The target is a transcriptional regulator of the Lrp/AsnC family from Thermoprotei, and the sequence shown may be only one domain of it. Proteins of this family control genes in bacteria and archaea, often in response to amino acids.

Target: MRPEETEPFIKIAAASFIVSTPSGGDKIVAYVILVVEVGREYEVLRKLLEMDVVSEAHVVYGEFDVITKLEVGNLEELEEAVMNIRRIPGVIRSSTLISA

The binder is a minibinder of 78 residues.

Starting design: GYVLLAKDENNRTYIGFAESLSEAEVLAEIARSIKGRPVEIYIKEVSDETMRELREILRSGKSPREVYREMFELVFLQ

Structure prediction before any mutation:
């Protein structure tokens, strides 16, 4: 059962997201959380899923609105990807965790 | 802004950037959820000038390990 509310859904989604998609080869993995304009969450999600570097993306409930996992070849590619994400219409701000 | 630096028992490094403490704590929770156990997590608020220096290190073309080391020295060592 998947209730639509609350912080437990975010934790479950994040844990599943991390465990089910292990890093392959020499890729850099990053997690970006986004705050987006009300009502534009799925529009932003679609744009994220069009990006080759995005391996997963989810709309969530809680302190932020979208979480996405990126896989890139180097930190320069990551910087470019984050800049492109911030330019998606509806994205208010982002925070990034880089796992290398 | 806030910087998060962490390293686990398997020498995996984590580097986070957040605009608020609550977002930094979410990043820390994500880091704790990744396989391999983080051994230490460091979060510190830094000035805009320091944040610019950190982003320059990130764009330097250096390896993630070298980037982590330089950021840690800049923010947490004297």
């Amino acid at each position: 059962m998947r209730p639509e509310e609350t912080e437990p859904f975010i934790k479950i989604a994040a844990a599943s997201f991390i465990v089910s998609t292990p890093s392959g080869g020499d890729k850099i993995v990053a997690y970006v959380i986004l705050v987006v304009e009300v009502g534009r969450e799925y529009e932003v999600l679609r744009k994220l899923l069009e990006m080759d570097v995005v391996s997963e993306a989810h709309v969530v409930y809680g302190e932020f609105d979208v979480i996405t996992k990126l896989e890139v070849g180097n930190l320069e590619e990551l910087e470019e990807a984050v800049m492109n994400i911030r330019r998606i219409p509806g994205v208010i701000r982002s925070s990034t965790l880089i796992s290398a | 802004g806030y910087v998060l630096l962490a390293k686990d028992e398997n020498n995996r490094t984590y580097i986070g950037f957040a605009e608020s403490l609550s977002e930094a704590e979410v990043l820390a929770e994500i880091a704790r959820s990744i396989k391999g156990r983080p051994v230490e997590i460091y979060i510190k608020e830094v000035s805009d000038e320091t944040m610019r220096e950190l982003r320059e290190i990130l764009r330097s073309g250096k390896s993630p390990r070298e980037v982590y080391r330089e950021m840690f020295e800049l923010v947490f060592l004297q």

The site centres on a target strand running from Arg93 to Ala100. The binder's second strand lies alongside it, and backbone hydrogen bonds link binder Thr13, Ile15 and Phe17 to target Ala100, Ile98 and Thr96. Next to this seam is a hydrophobic patch, including target Tyr31, Ile33 and Leu97, which is covered by the binder's helix 1. Helices 2 and 3 of the binder reach target Leu75, with Ile28 and Glu79 close by. Charge surrounds the greasy middle: Glu63, Glu76 and Glu79 are acidic, while Arg86 and Arg93 are basic.

Structures and outcomes alike are computed: the effect of each mutation is inferred from a model's prediction of the complex, not measured at the bench. Whether any of these designs really binds is unknown.

Each trial changes the running best, which at first is the starting design.

## Trial 1: S22Y

Problem: Binder Ser22 sits on helix 1, near the target's Glu63. Does S22Y sacrifice predicted binding strength?

Solution: No, predicted strength is preserved, at about the same level. The running best keeps Ser22. The serine makes only slight contact with target Glu63, whereas Tyr22 packs against it. Elsewhere, binder Ile30 picks up a contact with target Ile18. The larger aromatic side chain covers more of the target, but this apparently brings no net benefit. One possible reason is that Glu63 is charged and offers a ring little hydrophobic surface.

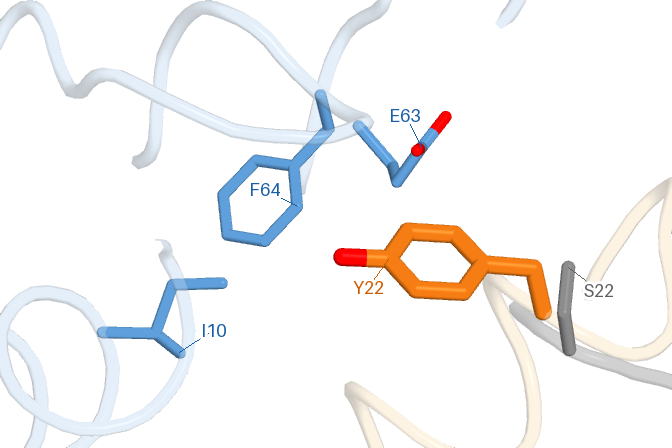
Close-up of S22Y, with the old side chain in gray, the new one in orange and target residues Ile10, Glu63 and Phe64 in blue. The close-ups each come from a single predicted structure, whose polar contacts are dashed; the text goes by what most predictions agree on, which may be fewer bonds.

## Trial 2: E23R and I30L

Problem: Both mutations are on helix 1, which covers the hydrophobic patch. Could you possibly give me your verdict on E23R with I30L: a help, a hindrance, or neither for predicted target binding?

Solution: A hindrance, the prediction says, and the running best is unchanged. Before the mutations, binder Glu23 forms a salt bridge with target Arg93, hydrogen-bonds to Ser95 and touches Ile33. Binder Ile30 packs against target Tyr31 and Leu97. The variant's pose is too uncertain to show what replaces these contacts. Arg23 would bring a positive charge towards the positive Arg93, a likely source of trouble. Still, the two mutations came together, so the loss can't be pinned on either.

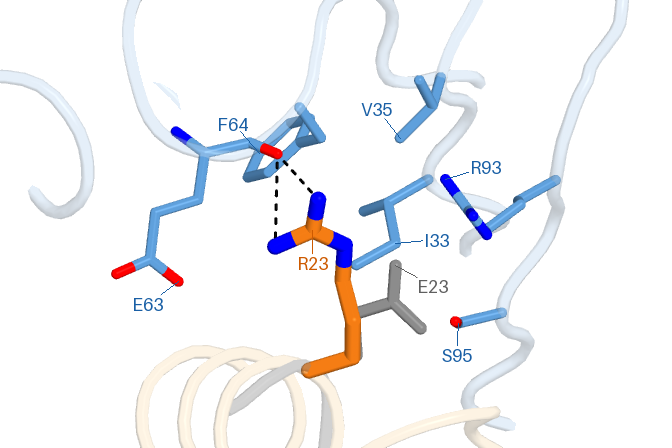
Close-up of E23R, with target residues Ile33, Val35, Glu63, Phe64, Arg93 and Ser95 drawn.

## Trial 3: K35Q

Problem: Binder Lys35 is towards the end of helix 1. I'd be very thankful if you could tell me whether the K35Q variant loses or gains predicted affinity relative to the running best.

Solution: It gains predicted affinity, and K35Q is carried forward. The mutation swaps a positive side chain for a neutral, polar one. Neither Lys35 nor Gln35 holds a steady contact with the target, so the interface contacts don't explain the gain. The lesson here is modest: a position beside the interface can matter to the prediction even when its side chain has no clear partner.

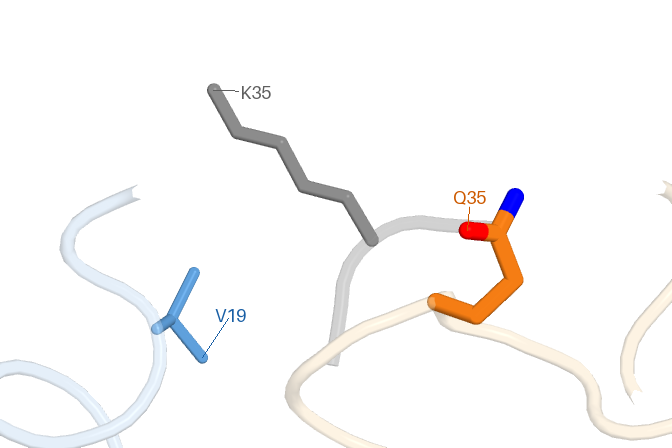
Close-up of K35Q, with target residue Val19 drawn.

## Trial 4: V26Y

Problem: Binder Val26 is on helix 1, against the hydrophobic patch. Does V26Y compromise predicted binding relative to the running best?

Solution: Yes, it is predicted to compromise it, so Val26 stays. The valine packs against target Ile33 and Phe64. Tyr26 keeps both of those neighbours and adds target Ile10, yet the design ranks lower. More contact is therefore not automatically better. Tyrosine is much larger than valine, and fitting it here may cost more than the extra contact returns.

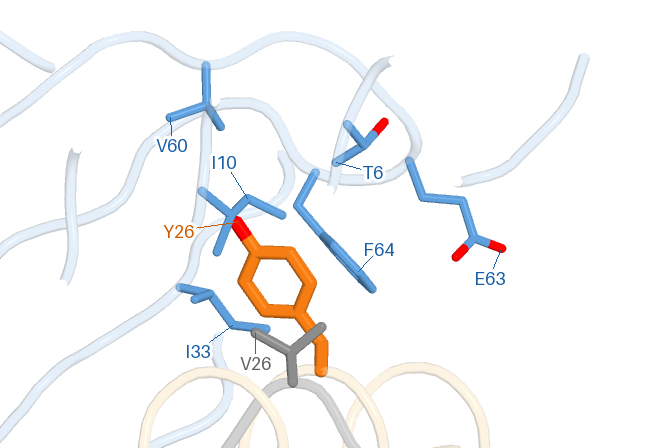
Close-up of V26Y, with target residues Thr6, Ile10, Ile33, Val60, Glu63 and Phe64 drawn.

## Trial 5: E23D

Problem: Binder position 23 faces target Arg93 from helix 1. This mutation keeps the negative charge but shortens the side chain. Would you expect E23D to destabilise the binder–target complex?

Solution: No, the complex is likely stabilised, according to the prediction, and E23D joins the running best. Glu23 packs against target Ile33 and Arg93, forms a salt bridge with Arg93 and hydrogen-bonds to Ser95. Asp23 keeps the salt bridge and the packing on Arg93, but its contacts with Ile33 and Ser95 are gone. Nearby, binder Val26 gains contact with target Glu63. The preserved charge fits the basic partner, though the contact list alone doesn't show why the shorter acid should do better.

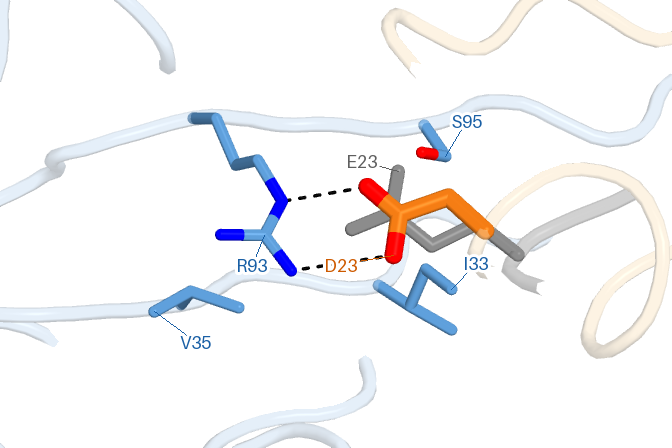
Close-up of E23D, with target residues Ile33, Val35, Arg93 and Ser95 drawn.

## Trial 6: A31M and L58Y

Problem: Binder Ala31 is on helix 1 and Leu58 is on helix 2. Both are replaced by larger side chains. Does the pair A31M and L58Y sacrifice predicted binding strength?

Solution: Yes, predicted strength is sacrificed, and by a large margin. The running best keeps Ala31 and Leu58. Ala31 just grazes target Leu97, while Leu58 packs against Leu75, Glu79 and Ile98. The variant's pose isn't reliable enough to say what Met31 or Tyr58 touches. Added bulk at a close-fitting interface may be the problem, but the trial can't say which of the two mutations matters more.

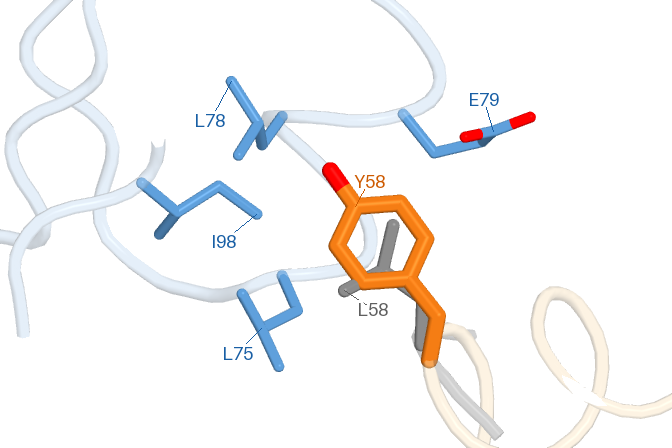
Close-up of L58Y, with target residues Leu75, Leu78, Glu79 and Ile98 drawn.

## Trial 7: P64V

Problem: Binder Pro64 is on helix 3, beside the far end of the target strand. Could you possibly give me your verdict on P64V: a help, a hindrance, or neither for predicted target binding?

Solution: A help, by the prediction, and P64V is carried forward. Pro64 packs against target Ile28 and Ala100. Val64 keeps both and adds Leu75, so a hydrophobic side chain now meets three nonpolar neighbours. That extra greasy contact may contribute to the gain. Other changes are mixed: binder Ile30 gains target Ile67, while binder Arg55 loses its salt bridge with target Glu79.

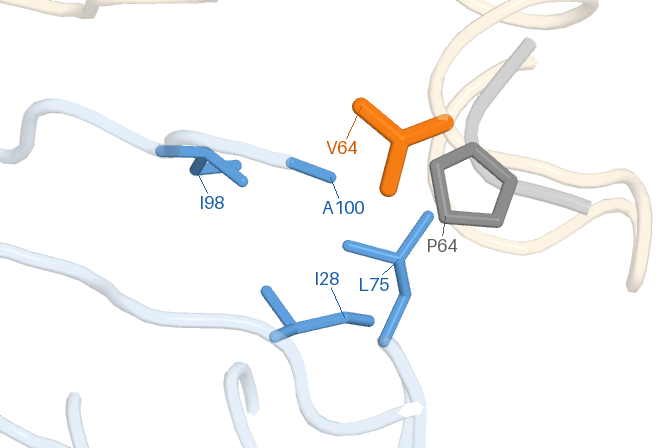
Close-up of P64V, with target residues Ile28, Leu75, Ile98 and Ala100 drawn.

## Trial 8: I15W

Problem: Binder Ile15 lies in the middle of strand 2, paired with the target strand. I'd be very thankful if you could tell me whether the I15W variant loses or gains predicted affinity relative to the running best.

Solution: It loses predicted affinity, so Ile15 stays. The backbone hydrogen bonding with target Ile98 survives, but the side chain's packing on Ile98 does not. Tryptophan's bulk is probably a poor fit here. Binder Thr13 also loses its backbone pairing with target Ala100, Tyr14 loses Leu97, and Ile30 loses Tyr31. New contacts from binder Phe17 to Ile98, Val67 to Leu75 and Tyr68 to Ala100 don't make up the difference.

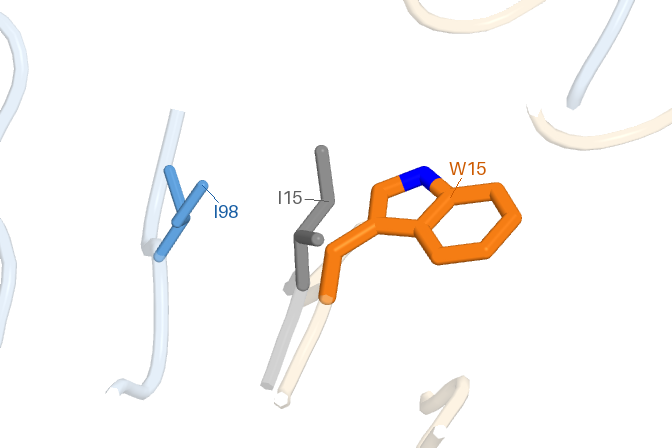
Close-up of I15W, with the old binder laid onto the new pose and target residue Ile98 drawn.

## Trial 9: E29K

Problem: Binder Glu29 is on helix 1, where the target has both Lys11 and Glu7 within reach. Does E29K compromise predicted binding relative to the running best?

Solution: No, it roughly matches it in the prediction, and the running best retains Glu29. The glutamate has only a weak contact with target Lys11. After the charge reversal, Lys29 forms a salt bridge with target Glu7. Binder Val67 also gains Leu75, but Tyr14 loses Leu97 and Ile30 loses Ile67. The new charge pair may simply be offset by the lost hydrophobic contacts.

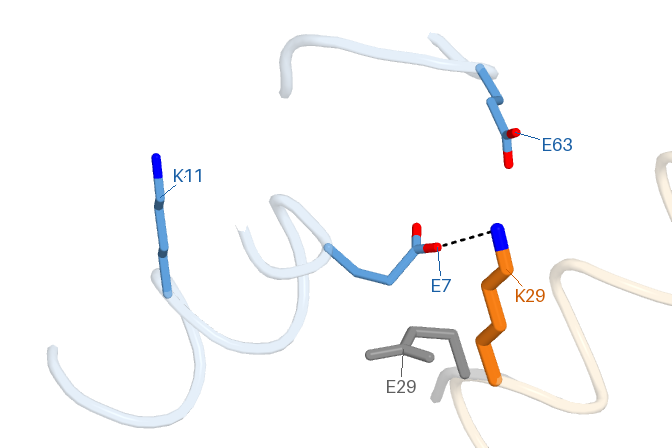
Close-up of E29K, with target residues Glu7, Lys11 and Glu63 drawn.

## Trial 10: R12T and T13S

Problem: These neighbours open the stretch of binder strand 2 that runs along the target. Would you expect R12T together with T13S to destabilise the binder–target complex?

Solution: Yes, the complex is likely destabilised, and the predicted drop is large. Neither mutation is kept. Arg12 lightly touches target Ser99 and Ala100, while Thr13 pairs with Ala100 through backbone hydrogen bonds. The variant has no dependable pose, so the fate of these contacts is unknown. Both side chains become smaller, which may weaken this edge, but the trial doesn't separate their effects.

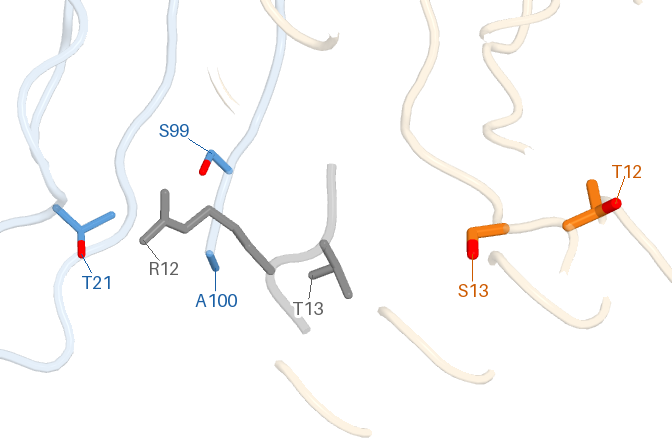
Close-up of R12T and T13S, with the variant laid onto the earlier design's pose and target residues Thr21, Ser99 and Ala100 drawn.

## Trial 11: V64L

Problem: Binder Val64, on helix 3, touches target Ile28, Leu75 and Ala100. Does lengthening it with V64L sacrifice predicted binding strength?

Solution: Yes, some predicted strength is sacrificed, and the running best keeps Val64. Leu64 still packs against target Leu75 and Ala100 but loses Ile28. Binder Ile30, on helix 1, also loses target Tyr31. Both side chains at position 64 are hydrophobic, so greasiness alone isn't enough. The longer leucine probably fits this small pocket of contacts less well.

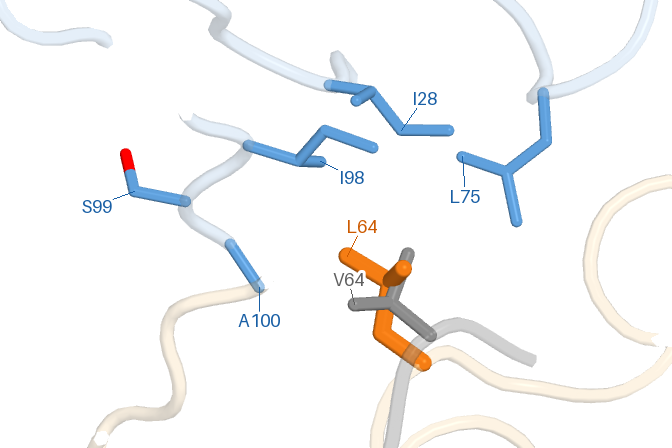
Close-up of V64L, with target residues Ile28, Leu75, Ile98, Ser99 and Ala100 drawn.

## Trial 12: Y14H

Problem: Binder Tyr14 is on strand 2, against target Leu97 and Ser99. Could you possibly give me your verdict on Y14H: a help, a hindrance, or neither for predicted target binding?

Solution: Neither, really: the prediction places it about level, and Tyr14 stays in the running best. Tyrosine packs against both target residues. His14 gives up that packing and hydrogen-bonds to Ser99 instead. Binder Ile30 loses its contact with target Ile67. A polar interaction with a polar serine may compensate for the lost packing.

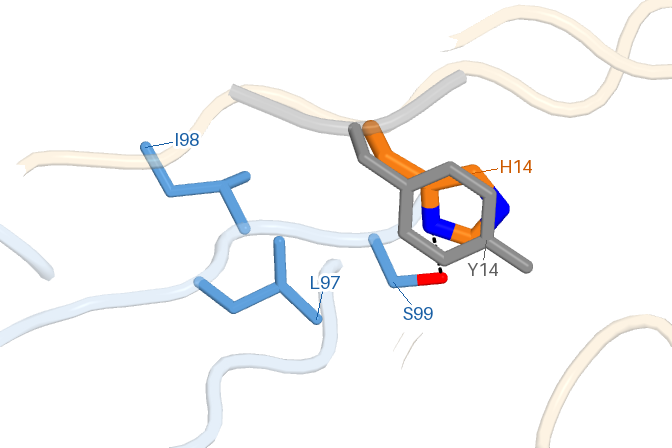
Close-up of Y14H, with target residues Leu97, Ile98 and Ser99 drawn.

## Trial 13: A18E and E19K

Problem: These two binder residues sit where strand 2 gives way to a loop, near target Arg86 and Arg93. I'd be very thankful if you could tell me whether the A18E and E19K variant loses or gains predicted affinity relative to the running best.

Solution: It loses predicted affinity heavily, and both mutations are dropped. Ala18 makes a marginal contact with target Ser95. Glu19 forms a salt bridge with Arg86 and packs against Arg93. No trustworthy pose shows the new contacts. Lys19 would place a positive charge near two arginines, a plausible cause of repulsion, but A18E changed at the same time and may share the blame.

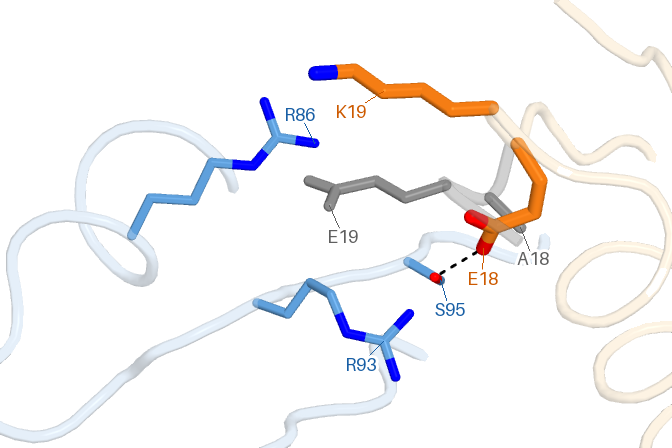
Close-up of A18E and E19K, with target residues Arg86, Arg93 and Ser95 drawn.

## Trial 14: F17L and R55H

Problem: Binder Phe17 is on strand 2, paired with the target strand, and Arg55 is on helix 2 near target Glu79. Does F17L with R55H compromise predicted binding relative to the running best?

Solution: No, it's a predicted improvement, and both mutations are carried forward. Leu17 keeps the backbone hydrogen bonding with target Thr96 that Phe17 had. Arg55 has no steady partner, whereas His55 packs against target Glu79 and hydrogen-bonds to it. Binder Glu19 gains a backbone hydrogen bond to Ser95, and Asp23 gains Ile33 plus a hydrogen bond to Ser95. Binder Ile30 loses Ile67. The new polar contact with Glu79 may help, but the pair can't be split into separate contributions.

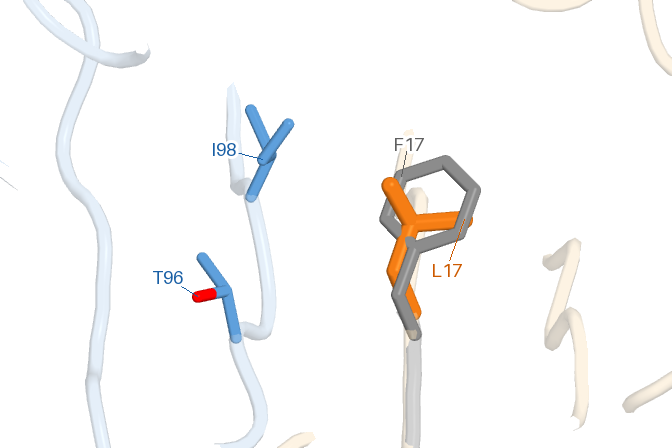
Close-up of F17L, with target residues Thr96 and Ile98 drawn.

## Trial 15: Q35F

Problem: Binder Gln35, on helix 1, has no steady target contact. Would you expect Q35F to destabilise the binder–target complex?

Solution: Yes, the complex is likely destabilised, with a large predicted loss, so Gln35 stays. Phe35 does find a partner, packing against target Ser99, and binder Val64 gains Ile98. Meanwhile, binder Ile30 loses Tyr31. A large hydrophobic ring against a small polar serine is probably a poor trade, even though it fills a position that previously touched nothing steadily.

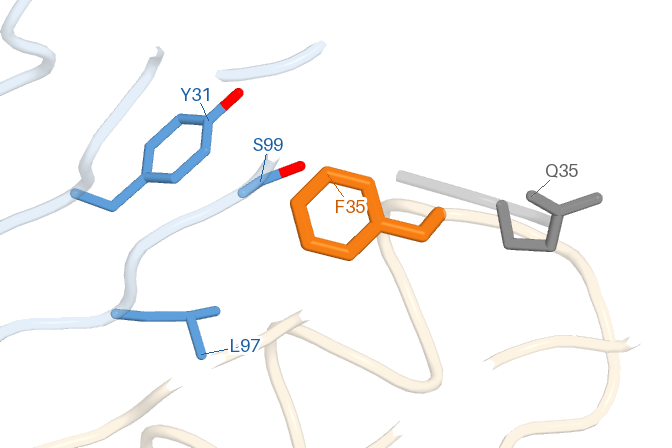
Close-up of Q35F, with target residues Tyr31, Leu97 and Ser99 drawn.

## Trial 16: R37E

Problem: Binder Arg37 is in a loop, without a steady contact to the target. Does reversing its charge with R37E sacrifice predicted binding strength?

Solution: No, predicted strength is preserved at about the same level, and the running best keeps Arg37. Neither Arg37 nor Glu37 makes a steady target contact. The result is consistent with a side chain too far from the target for its charge to matter much.

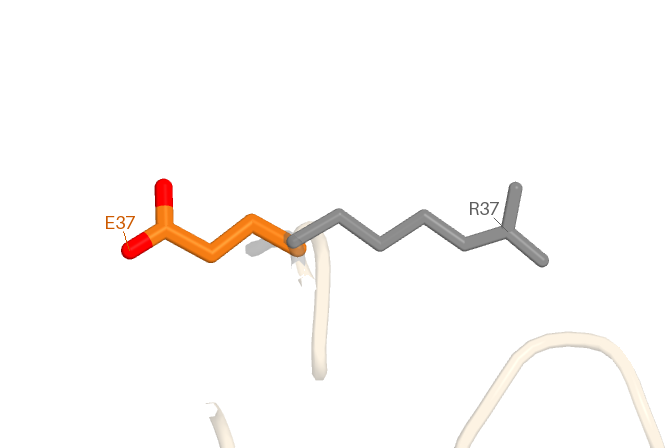
Close-up of R37E, with no target residue close enough to be drawn.

## Trial 17: Y14V

Problem: Binder Tyr14, on strand 2, now packs against target Ser99. Could you possibly give me your verdict on Y14V: a help, a hindrance, or neither for predicted target binding?

Solution: A hindrance, and a large one in the prediction. Tyr14 stays. Val14 has no steady target contact, probably because it is too small to replace the tyrosine. The neighbourhood shifts too: binder Thr13 loses its backbone pairing with Ala100, Ile15 trades packing on Ile98 for Leu97, and Ile30 loses Tyr31. Asp23 gains packing on Arg93 and Ala31 gains Leu97, but these don't rescue the predicted binding.

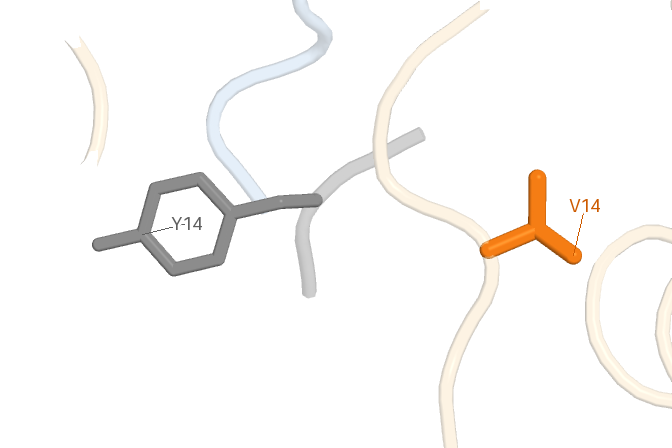
Close-up of Y14V, with the old binder laid onto the new pose and no target residue close enough to be drawn.

## Trial 18: L17E

Problem: Binder Leu17 is on strand 2, joined to target Thr96 through the backbone. I'd be very thankful if you could tell me whether the L17E variant loses or gains predicted affinity relative to the running best.

Solution: It loses a great deal of predicted affinity, so Leu17 stays. Glu17 keeps the backbone hydrogen bonding with Thr96, so that pairing alone is not enough. Binder Glu19 loses its backbone hydrogen bond to Ser95, and Asp23 loses both Ile33 and its hydrogen bond to Ser95. Replacing a hydrophobic side chain with a charged one probably disturbs this part of the binder.

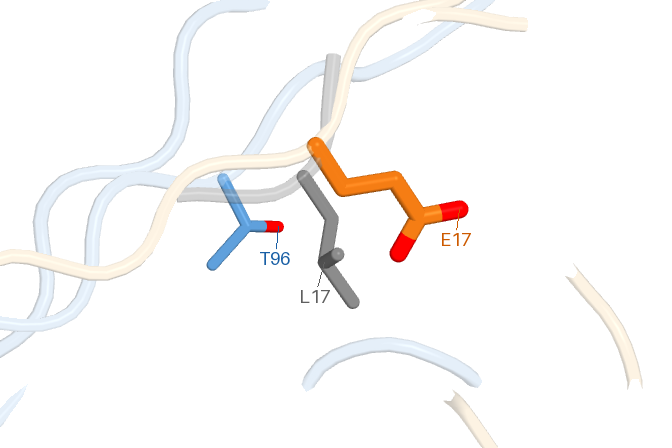
Close-up of L17E, with target residue Thr96 drawn.

## Trial 19: D23N

Problem: Binder Asp23, on helix 1, forms a salt bridge with target Arg93. The mutation removes its charge while barely changing its size. Does D23N compromise predicted binding relative to the running best?

Solution: Yes, it is predicted to compromise it, and Asp23 stays. Asn23 still packs against target Ile33 and hydrogen-bonds to Ser95, but the salt bridge is lost. Binder Glu19 gains a hydrogen bond to the backbone of target Ser94, which doesn't compensate. Since size hardly changes, the missing negative charge is the likeliest reason for the decline.

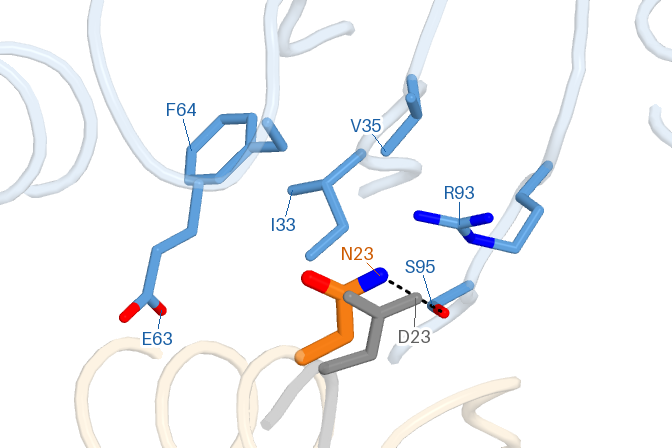
Close-up of D23N, with target residues Ile33, Val35, Glu63, Phe64, Arg93 and Ser95 drawn.

## The overall best

The overall best is the design that emerged from trial 14. It carries F17L, E23D, K35Q, R55H and P64V, and it is predicted to bind far better than the starting design.

Final design: GYVLLAKDENNRTYIGLAESLSDAEVLAEIARSIQGRPVEIYIKEVSDETMRELHEILRSGKSVREVYREMFELVFLQ

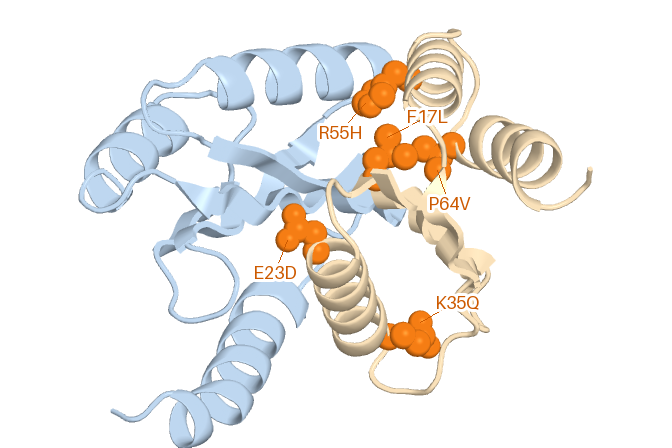
The whole final complex, with the target in pale blue, the binder in pale orange and the side chains that differ from the start shown as orange spheres.

## What this target wants from a binder

The predictions favor a binder strand that pairs with target Thr96, Ile98 and Ala100, with side chains suited to each place along it. Position 15 favors isoleucine over tryptophan. Position 14 favors a side chain that can engage Ser99: tyrosine and histidine rank about equally, while valine falls far behind. Position 17 favors a hydrophobic residue over glutamate, although leucine's advantage over phenylalanine is unproven because it arrived with R55H.

Facing Arg93, position 23 wants a negative charge. Aspartate ranks above both glutamate and asparagine, and arginine did poorly alongside a second mutation. Glu19 is worth keeping near Arg86 and Arg93, though its reversal was tested only together with A18E. Across from the acidic Glu79, Arg59 offers a salt bridge and His55 a hydrogen bond, but neither has been tested alone.

The hydrophobic patch favors side chains of the right size over the largest ones. Valine beats tyrosine at position 26, and beats both proline and leucine at position 64. Ile30 and Leu58 also cover greasy surface, but their replacements were tried only in pairs. At position 35, the predictions favor polar glutamine over lysine and strongly over phenylalanine.

What to avoid, then, is bulk added just to gain contact, charge placed at position 17, and positive charge brought towards the target's arginines, with the last point resting on paired mutations. Contacts are a useful guide, but an incomplete one: K35Q helps in the prediction without any steady contact to explain it.